# Editing an antibody against a WXG100 family protein

The starting design is an antibody Fv that lies across the helices of a WXG100 family type VII secretion target from Bacillota. All structures and outcomes here are computed, with no binding measurements behind them.

Target: MANQQKFDFDQAEGLKNKLQSEIAKIESDLKRMATMVEGVKSWWSGGSEEAFIANFQTTKGQVVTSLNKWIEDYKQLIGQIAEVKRQSDADLASKLKI

Starting design: VH: EVQLVESGGGLIQPGGSLRLSCAASGFTISSSDMSWVRQAPGKGLEWVSVIYSAGSTSYADSVKGRFTISRDNSKNTLYLQMSSLRAEDTAVYYCAREVNINLEYWGQGTMVTVSS VL: DIQMTQSPFTLSASVGDRVTITCRASQSILLALNWYQQKPGKAPKLLIYAADVLQSGVPSRFSGSESGTDFTLTISSLQPEDFATYYCQQARDRPFTFGQGTKVEIK

Co-folded model of the target and the binder:
Amino acid sequence: MANQQKFDFDQAEGLKNKLQSEIAKIESDLKRMATMVEGVKSWWSGGSEEAFIANFQTTKGQVVTSLNKWIEDYKQLIGQIAEVKRQSDADLASKLKI
Amino acid sequence: EVQLVESGGGLIQPGGSLRLSCAASGFTISSSDMSWVRQAPGKGLEWVSVIYSAGSTSYADSVKGRFTISRDNSKNTLYLQMSSLRAEDTAVYYCAREVNINLEYWGQGTMVTVSS
Amino acid sequence: DIQMTQSPFTLSASVGDRVTITCRASQSILLALNWYQQKPGKAPKLLIYAADVLQSGVPSRFSGSESGTDFTLTISSLQPEDFATYYCQQARDRPFTFGQGTKVEIK
């Protein structure tokens, strides 16, 4: 019918790889920020400094795991769309046989 | 309080089938990614399978085609249907709730022994 | 699949010792490394996630660090309740894979 749509399976795999590469850059940036925050030790010591750094580390960990979850879900969605496209094409090919 | 209680383990002959259950409480099972992880006696941990919150599934190569993960949201229960069981499937099977990828909550496990 | 190589397999230590366990990934996993503690007959317990972040309720004597593909779990002053088996786990790609484990025993 009117909605025959293009889907490139190699490009879909490429998108999954690009998303993985981009989250790696974000993780590297977060690690650099953590190093900056740990640098307060050169002029700040005590329980309040320890709590400050610990709170930053905890928040960084939560951000990292949330980003990884988001990208994993999106990669799973791409895989599901690809599988629907394969099944739709196989169904059409089957209907063209007598 | 989050709780996971596995059941359905036992002694089975090679080639047999077994269904494991994991009753969840303290959260809605469909709101989390849920995994099975196994540990052979005296050995390390091996991830087996996941069912994602959205319903898709993934499996370790060692169990693909033989094991099926599923859930019943009305019973708040996770399942692992195992078939064509082999001696190397002998293990304690844990269900685990994932929080942002992390295996944060674990049941106490159910033992599966595959022996003739 | 990403292989996780953990060392040592067994470690004898006394209460109060500094204990170091290492884990190496076969490829880059960046910060996606978790550590678990397991006592006999019990399920694993998550200690550290994202390489260096303590899970809630985990004592501050536990710490994690990374350099490239090498990851370290450190217990700064071993306590009696810390005698257990420890596992690293990569959380970058499924299938998730674990190190072989390190049993920390009383010397």

H: and L: mark the antibody's heavy and light chains, and target residues have no prefix. Numbering runs sequentially along each chain.

The heavy chain meets the target between T65 and Q80. The light chain touches A24 and the stretch around G61, and forms salt bridges with E27, K31, K60, E72 and K75. Each design is made from, and compared with, the baseline: the best design so far.

## L:L30F and L:R94Y

Q: L:L30 rests against A24 and E27, and L:R94 forms a salt bridge with E72. What if both become aromatic?

A: The design ranks far lower, with no reliable placement on the target. Tyrosine cannot replace arginine's charge, a plausible cause, though either edit could contribute.

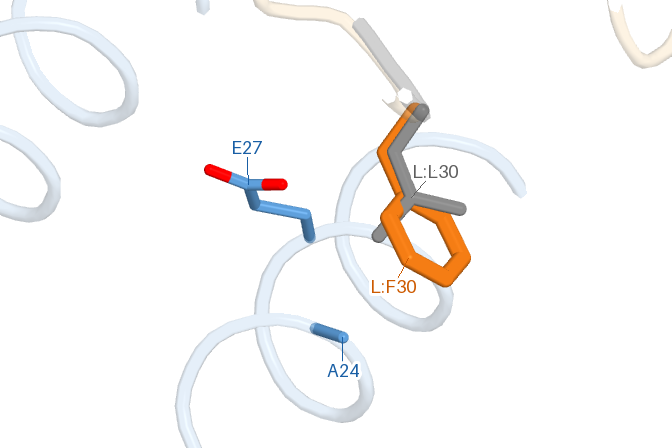
L:L30F beside A24 and E27, with the old side chain gray, the new one orange and target residues blue. These views use one predicted model apiece and draw its polar contacts as dashes; only those that persist from model to model count as bonds in the text.

## L:Y49D and L:R94A

Q: Framework residue L:Y49 covers G61 and T65, while L:R94 pairs with E72. How do aspartate and alanine fare?

A: The calculation strongly disfavors them and finds no convincing pose. Losing an aromatic surface and a salt bridge together probably removes too much support.

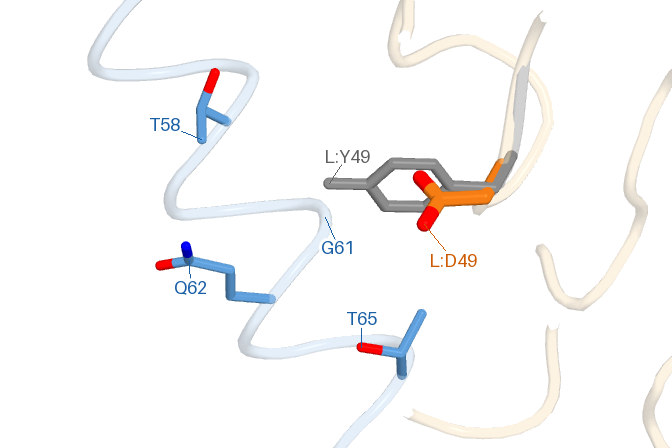
L:Y49D near T58, G61, Q62 and T65.

## L:D52T and L:R92D

Q: L:D52 pairs with K60, while L:R92 pairs with E27 and hydrogen-bonds to N68. What follows from neutralizing the first and reversing the second?

A: This design scores far below the baseline, and its position is uncertain. Neither salt bridge is possible now, and the new aspartate may repel E27.

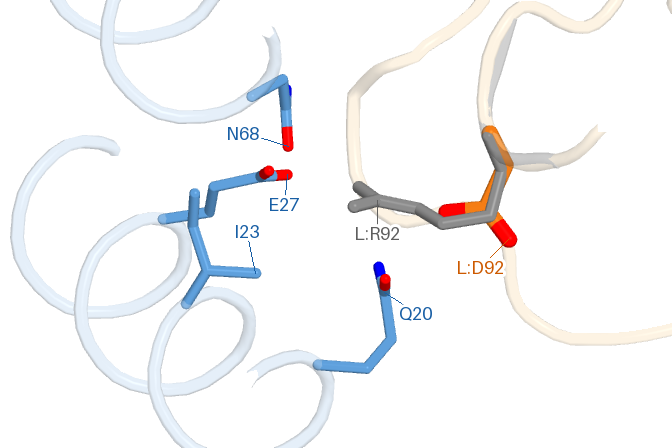
L:R92D overlaid on the baseline pose, with Q20, I23, E27 and N68.

## H:Y52P and L:L31N

Q: H:Y52 lies against E72 and Q76, hydrogen-bonding to both. L:L31 touches V64, and its backbone bonds to E27. What do proline and asparagine do?

A: They are predicted to impair binding. The pose changes, with H:P52 against E13 and L:N31 hydrogen-bonded to E27. Proline lacks tyrosine's aromatic ring and hydroxyl, which may help explain the move.

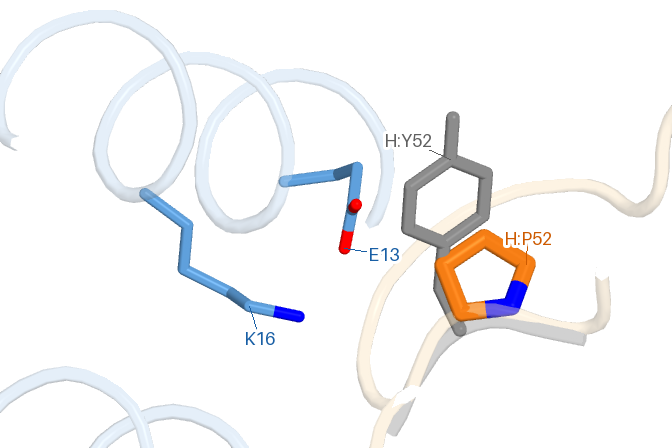
H:Y52P near E13 and K16, with the old binder overlaid on the new pose.

## H:N100Q and L:L30F

Q: H:N100 touches T65 and hydrogen-bonds to S66, and L:L30 meets A24 and E27. What happens when both grow?

A: The design ranks higher and becomes the baseline, keeping both edits. H:Q100 touches T65 and K69, L:F30 rests on A24, and H:S56 gains a hydrogen bond to Q76. These gains may outweigh the lost bonds to S66 and from the L:L31 backbone to E27. Since L:L30F is tolerated here, L:R94Y looks the likelier problem in the first design.

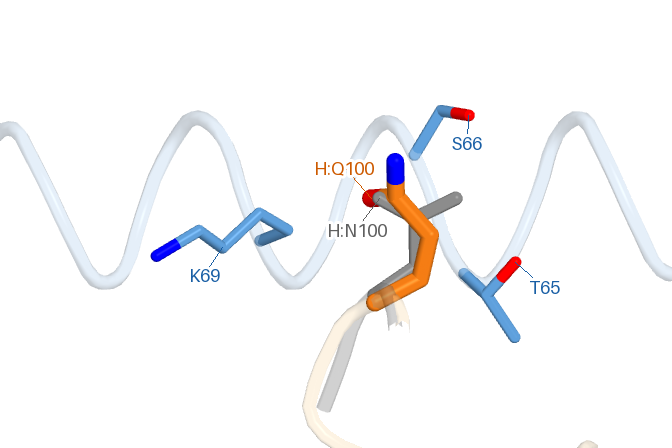
H:N100Q beside T65, S66 and K69.

## H:S56R and L:Y49N

Q: H:S56 bonds to Q76 and touches Q80, and L:Y49 covers G61 and T65. How do arginine and asparagine compare?

A: They score below the baseline. H:R56 bonds to Q80 but leaves Q76, and L:N49 only grazes the tyrosine's partners. Glycine leaves a helix surface exposed, which a broad ring probably covers better.

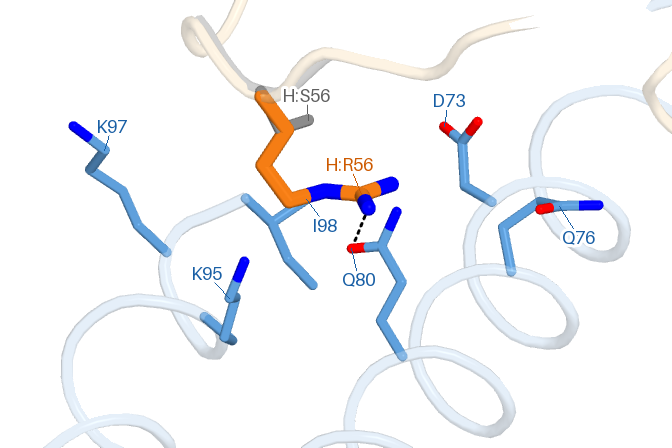
H:S56R with D73, Q76, Q80, K95, K97 and I98, the old binder overlaid on the new pose.

## H:D33G and H:S56N

Q: H:D33 pairs with K69 but sits near the like-charged D73, and H:S56 contacts Q76 and Q80. What do glycine and asparagine bring?

A: The pair is disfavored by the calculation. H:G33 makes no lasting contact, and H:N56 touches only Q80. Any relief from repulsion seems too small to offset the lost K69 and Q76 interactions.

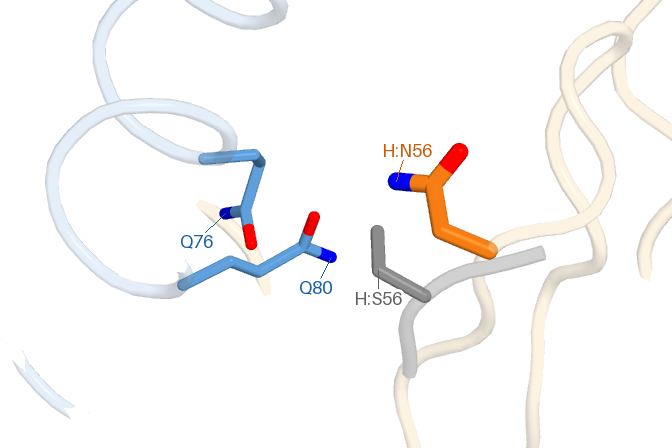
H:S56N beside Q76 and Q80.

## H:T57S and L:A50E

Q: H:T57 brushes Q76, and L:A50 sits against V64. What if they become serine and glutamate?

A: The design ranks far lower and has no dependable pose. The serine edit is conservative, so suspicion falls on placing a larger, charged group against hydrophobic V64.

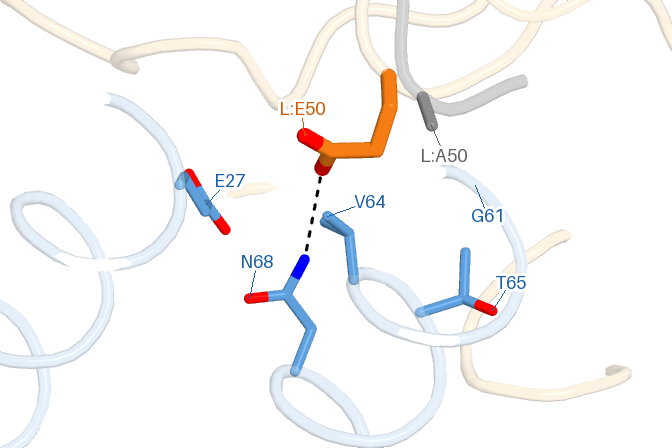
L:A50E among E27, G61, V64, T65 and N68.

## L:F30W and L:L31P

Q: L:F30 touches A24, and L:L31 touches E27 and V64. How does this loop take tryptophan and proline?

A: These edits are predicted to impair binding severely, leaving the complex unresolved. Proline may distort the loop, or tryptophan may be too bulky.

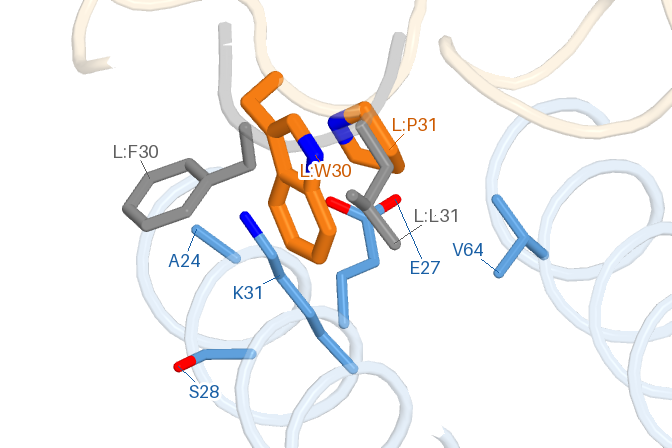
L:F30W and L:L31P near A24, E27, S28, K31 and V64.

## L:L31F and L:R92L

Q: L:L31 meets E27 and V64. L:R92 touches Q20, pairs with E27 and bonds to N68. What comes of phenylalanine and leucine here?

A: The design scores far below the baseline, without a trustworthy pose. Leucine can supply neither of arginine's polar interactions, and phenylalanine may add to the cost.

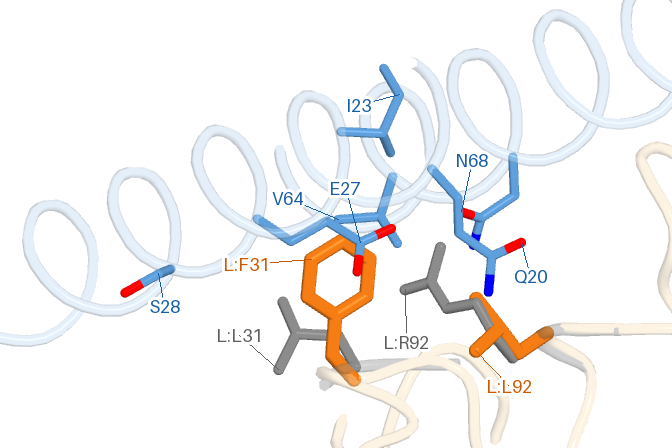
L:R92L and L:L31F overlaid on the baseline pose, with Q20, I23, E27, S28, V64 and N68.

## L:A32Y and L:V53T

Q: L:A32 scarcely reaches N68, and L:V53 touches G61. What do tyrosine and threonine change?

A: The calculation favors this design, and both edits enter the baseline. L:Y32 hydrogen-bonds to E27 and lies against V64 and N68, while L:T53 stays on G61. Reaching partners that alanine cannot is the likely gain, although the edits are not tested separately.

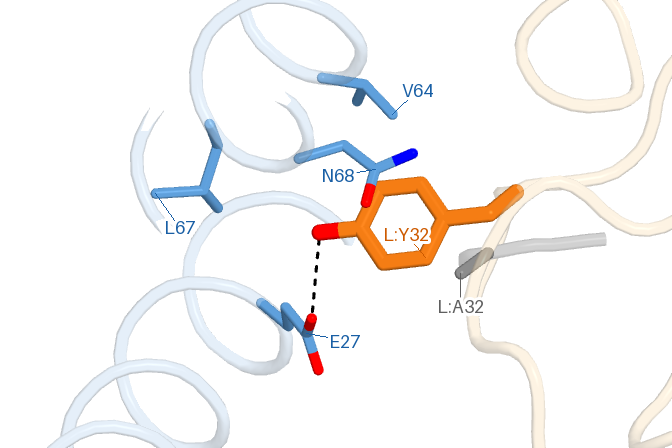
L:A32Y among E27, V64, L67 and N68.

## L:Y49N and L:R94K

Q: L:Y49 still covers G61 and T65, and L:R94 pairs with E72. Can asparagine and lysine take their places?

A: The design ranks lower. L:K94 keeps the salt bridge, but L:N49 again makes only glancing contact, and L:A50 loses touch with G61. Thinner coverage of this patch is the likelier cause.

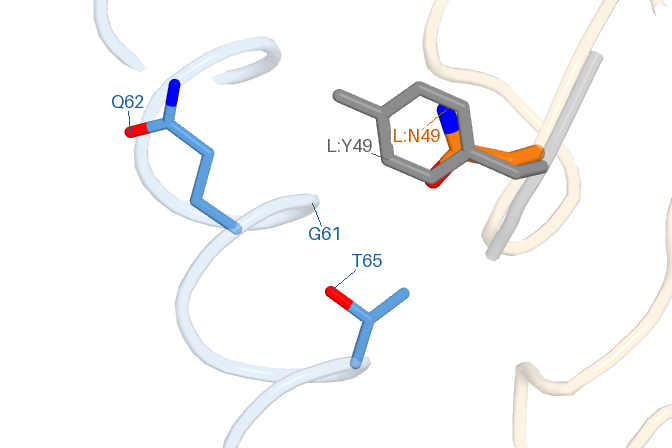
L:Y49N near G61, Q62 and T65.

## L:L31F and L:Y32N

Q: L:L31 now touches K31 and V64, while L:Y32 bonds to E27 and contacts V64 and N68. What if the first grows and the second shrinks?

A: The result scores below the baseline. L:F31 adds contacts with the target's L30 and K60, and L:N32 bonds to E27 and N68. Both L:N32 and L:F30 are now out of contact with V64, but the contacts give no clear explanation.

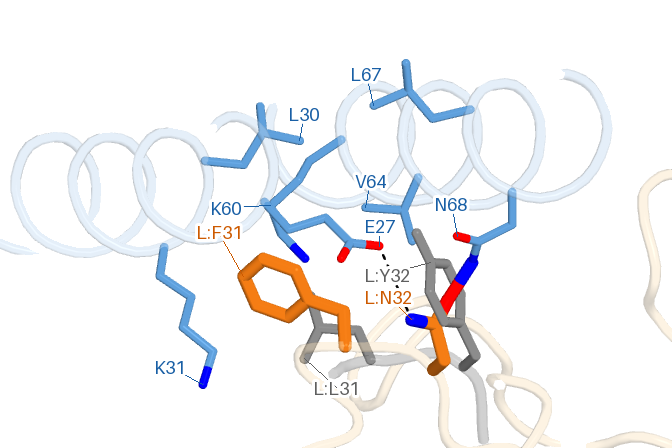
L:L31F and L:Y32N with the target's E27, L30, K31, K60, V64, L67 and N68.

## H:A54W and L:Y32N

Q: H:A54 has no consistent partner, and L:Y32 contacts E27, V64 and N68. How does tryptophan fare alongside the same asparagine?

A: The pair is predicted to improve binding and is carried forward. H:W54 hydrogen-bonds to D73 and lies across Q76 and L77, while H:S56 and the H:T57 backbone gain bonds to Q76. L:N32 keeps the E27 bond and touches N68. Because the previous design shares L:Y32N, the different outcomes probably reflect the tryptophan's new surface, the retained L:L31, or both.

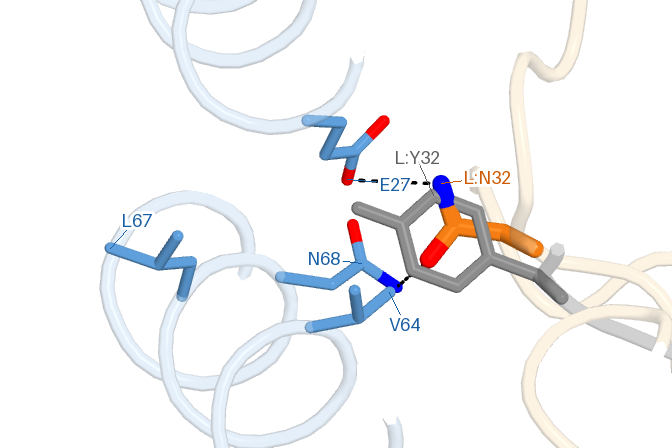
L:Y32N among E27, V64, L67 and N68.

## H:Y52S and L:R92H

Q: H:Y52 bonds to E72 and touches Q76, and L:R92 pairs with E27. What do serine and histidine offer?

A: The calculation disfavors them. H:S52 has no steady partner, and L:H92 touches Q20 and bonds to K75 through its backbone. These contacts apparently cannot replace the tyrosine's interactions and the E27 salt bridge.

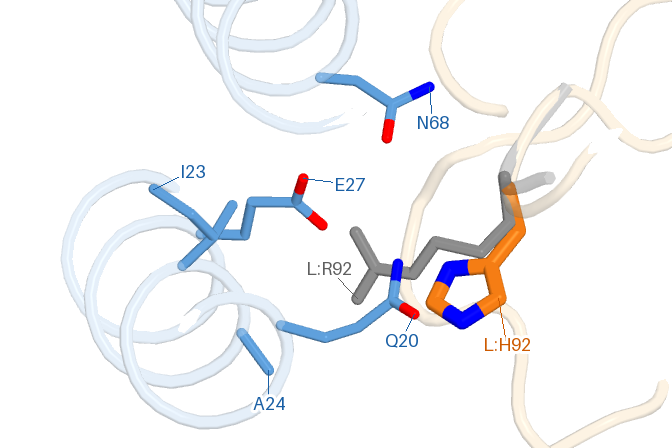
L:R92H near Q20, I23, A24, E27 and N68.

## L:T53I and L:R94F

Q: L:T53 touches G61, and L:R94 pairs with E72. What if both become hydrophobic?

A: The design ranks far lower, and no credible pose emerges. Every design with an uncharged residue at L:94 shares this outcome, which implicates the E72 salt bridge, though each carries a second edit.

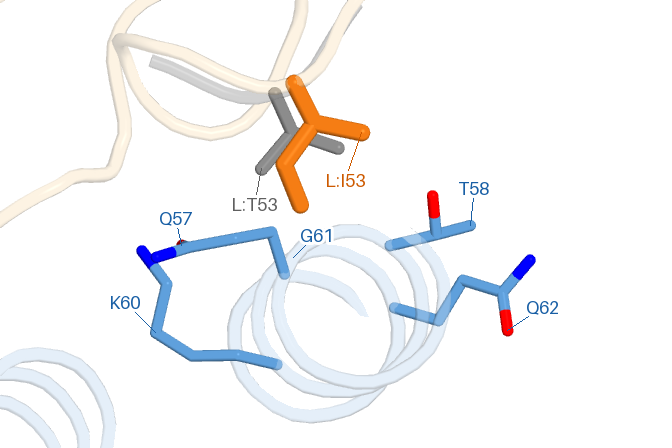
L:T53I overlaid on the baseline pose, with Q57, T58, K60, G61 and Q62.

## H:D33E and L:L31F

Q: H:D33 pairs with K69 near D73, and L:L31 touches V64. How do glutamate and phenylalanine compare?

A: They score below the baseline. H:E33 keeps the same partners and L:F31 adds K60, but H:Y52 no longer lies against E72 and H:S56 loses its Q76 bond. The larger side chains may shift the fit.

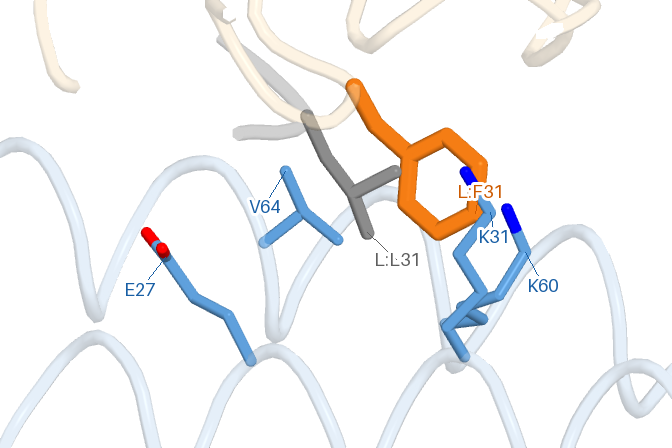
L:L31F near E27, K31, K60 and V64.

## What this target wants from a binder

The best design carries H:A54W, H:N100Q, L:L30F, L:A32N (by way of tyrosine) and L:V53T. It ranks far above the start, and its predicted interface is moderately confident.

Final design: VH: EVQLVESGGGLIQPGGSLRLSCAASGFTISSSDMSWVRQAPGKGLEWVSVIYSWGSTSYADSVKGRFTISRDNSKNTLYLQMSSLRAEDTAVYYCAREVQINLEYWGQGTMVTVSS VL: DIQMTQSPFTLSASVGDRVTITCRASQSIFLNLNWYQQKPGKAPKLLIYAADTLQSGVPSRFSGSESGTDFTLTISSLQPEDFATYYCQQARDRPFTFGQGTKVEIK

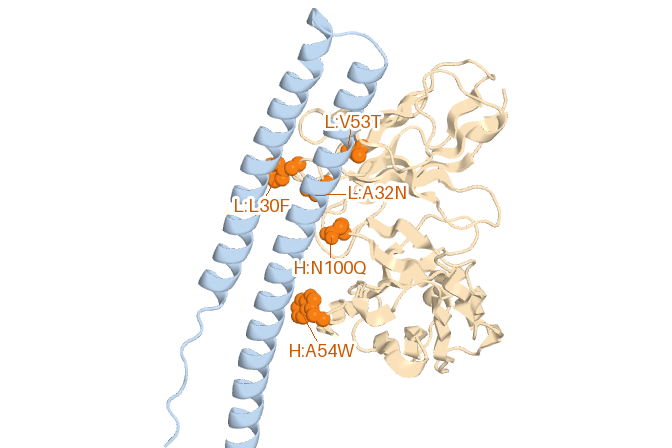
The final complex, with the target pale blue, the binder pale orange and side chains that differ from the start as orange spheres.

Edits come in pairs, so the role of each position is inferred. The predictions favor complementary charges: arginines at L:92 and L:94 for E27 and E72, and acids at H:33, L:52, L:66 and L:93 for K69, K60, K31 and K75.

They also favor aromatic cover on the helices, with L:Y49 over G61 and T65, H:Y52 over E72 and Q76, H:W54 over D73 and L77, and L:F30 by A24. V64 appears to suit the modest hydrophobic side chains of L:L31 and L:A50. Polar residues complete the fit: L:32 donates a hydrogen bond to E27, H:S56 bonds to Q76 and Q80, and H:Q100 meets T65.

The predictions argue against removing the arginines' charge, shrinking L:Y49 or H:Y52, enlarging H:S56, placing an acid at L:50, or putting phenylalanine, proline or asparagine at L:31.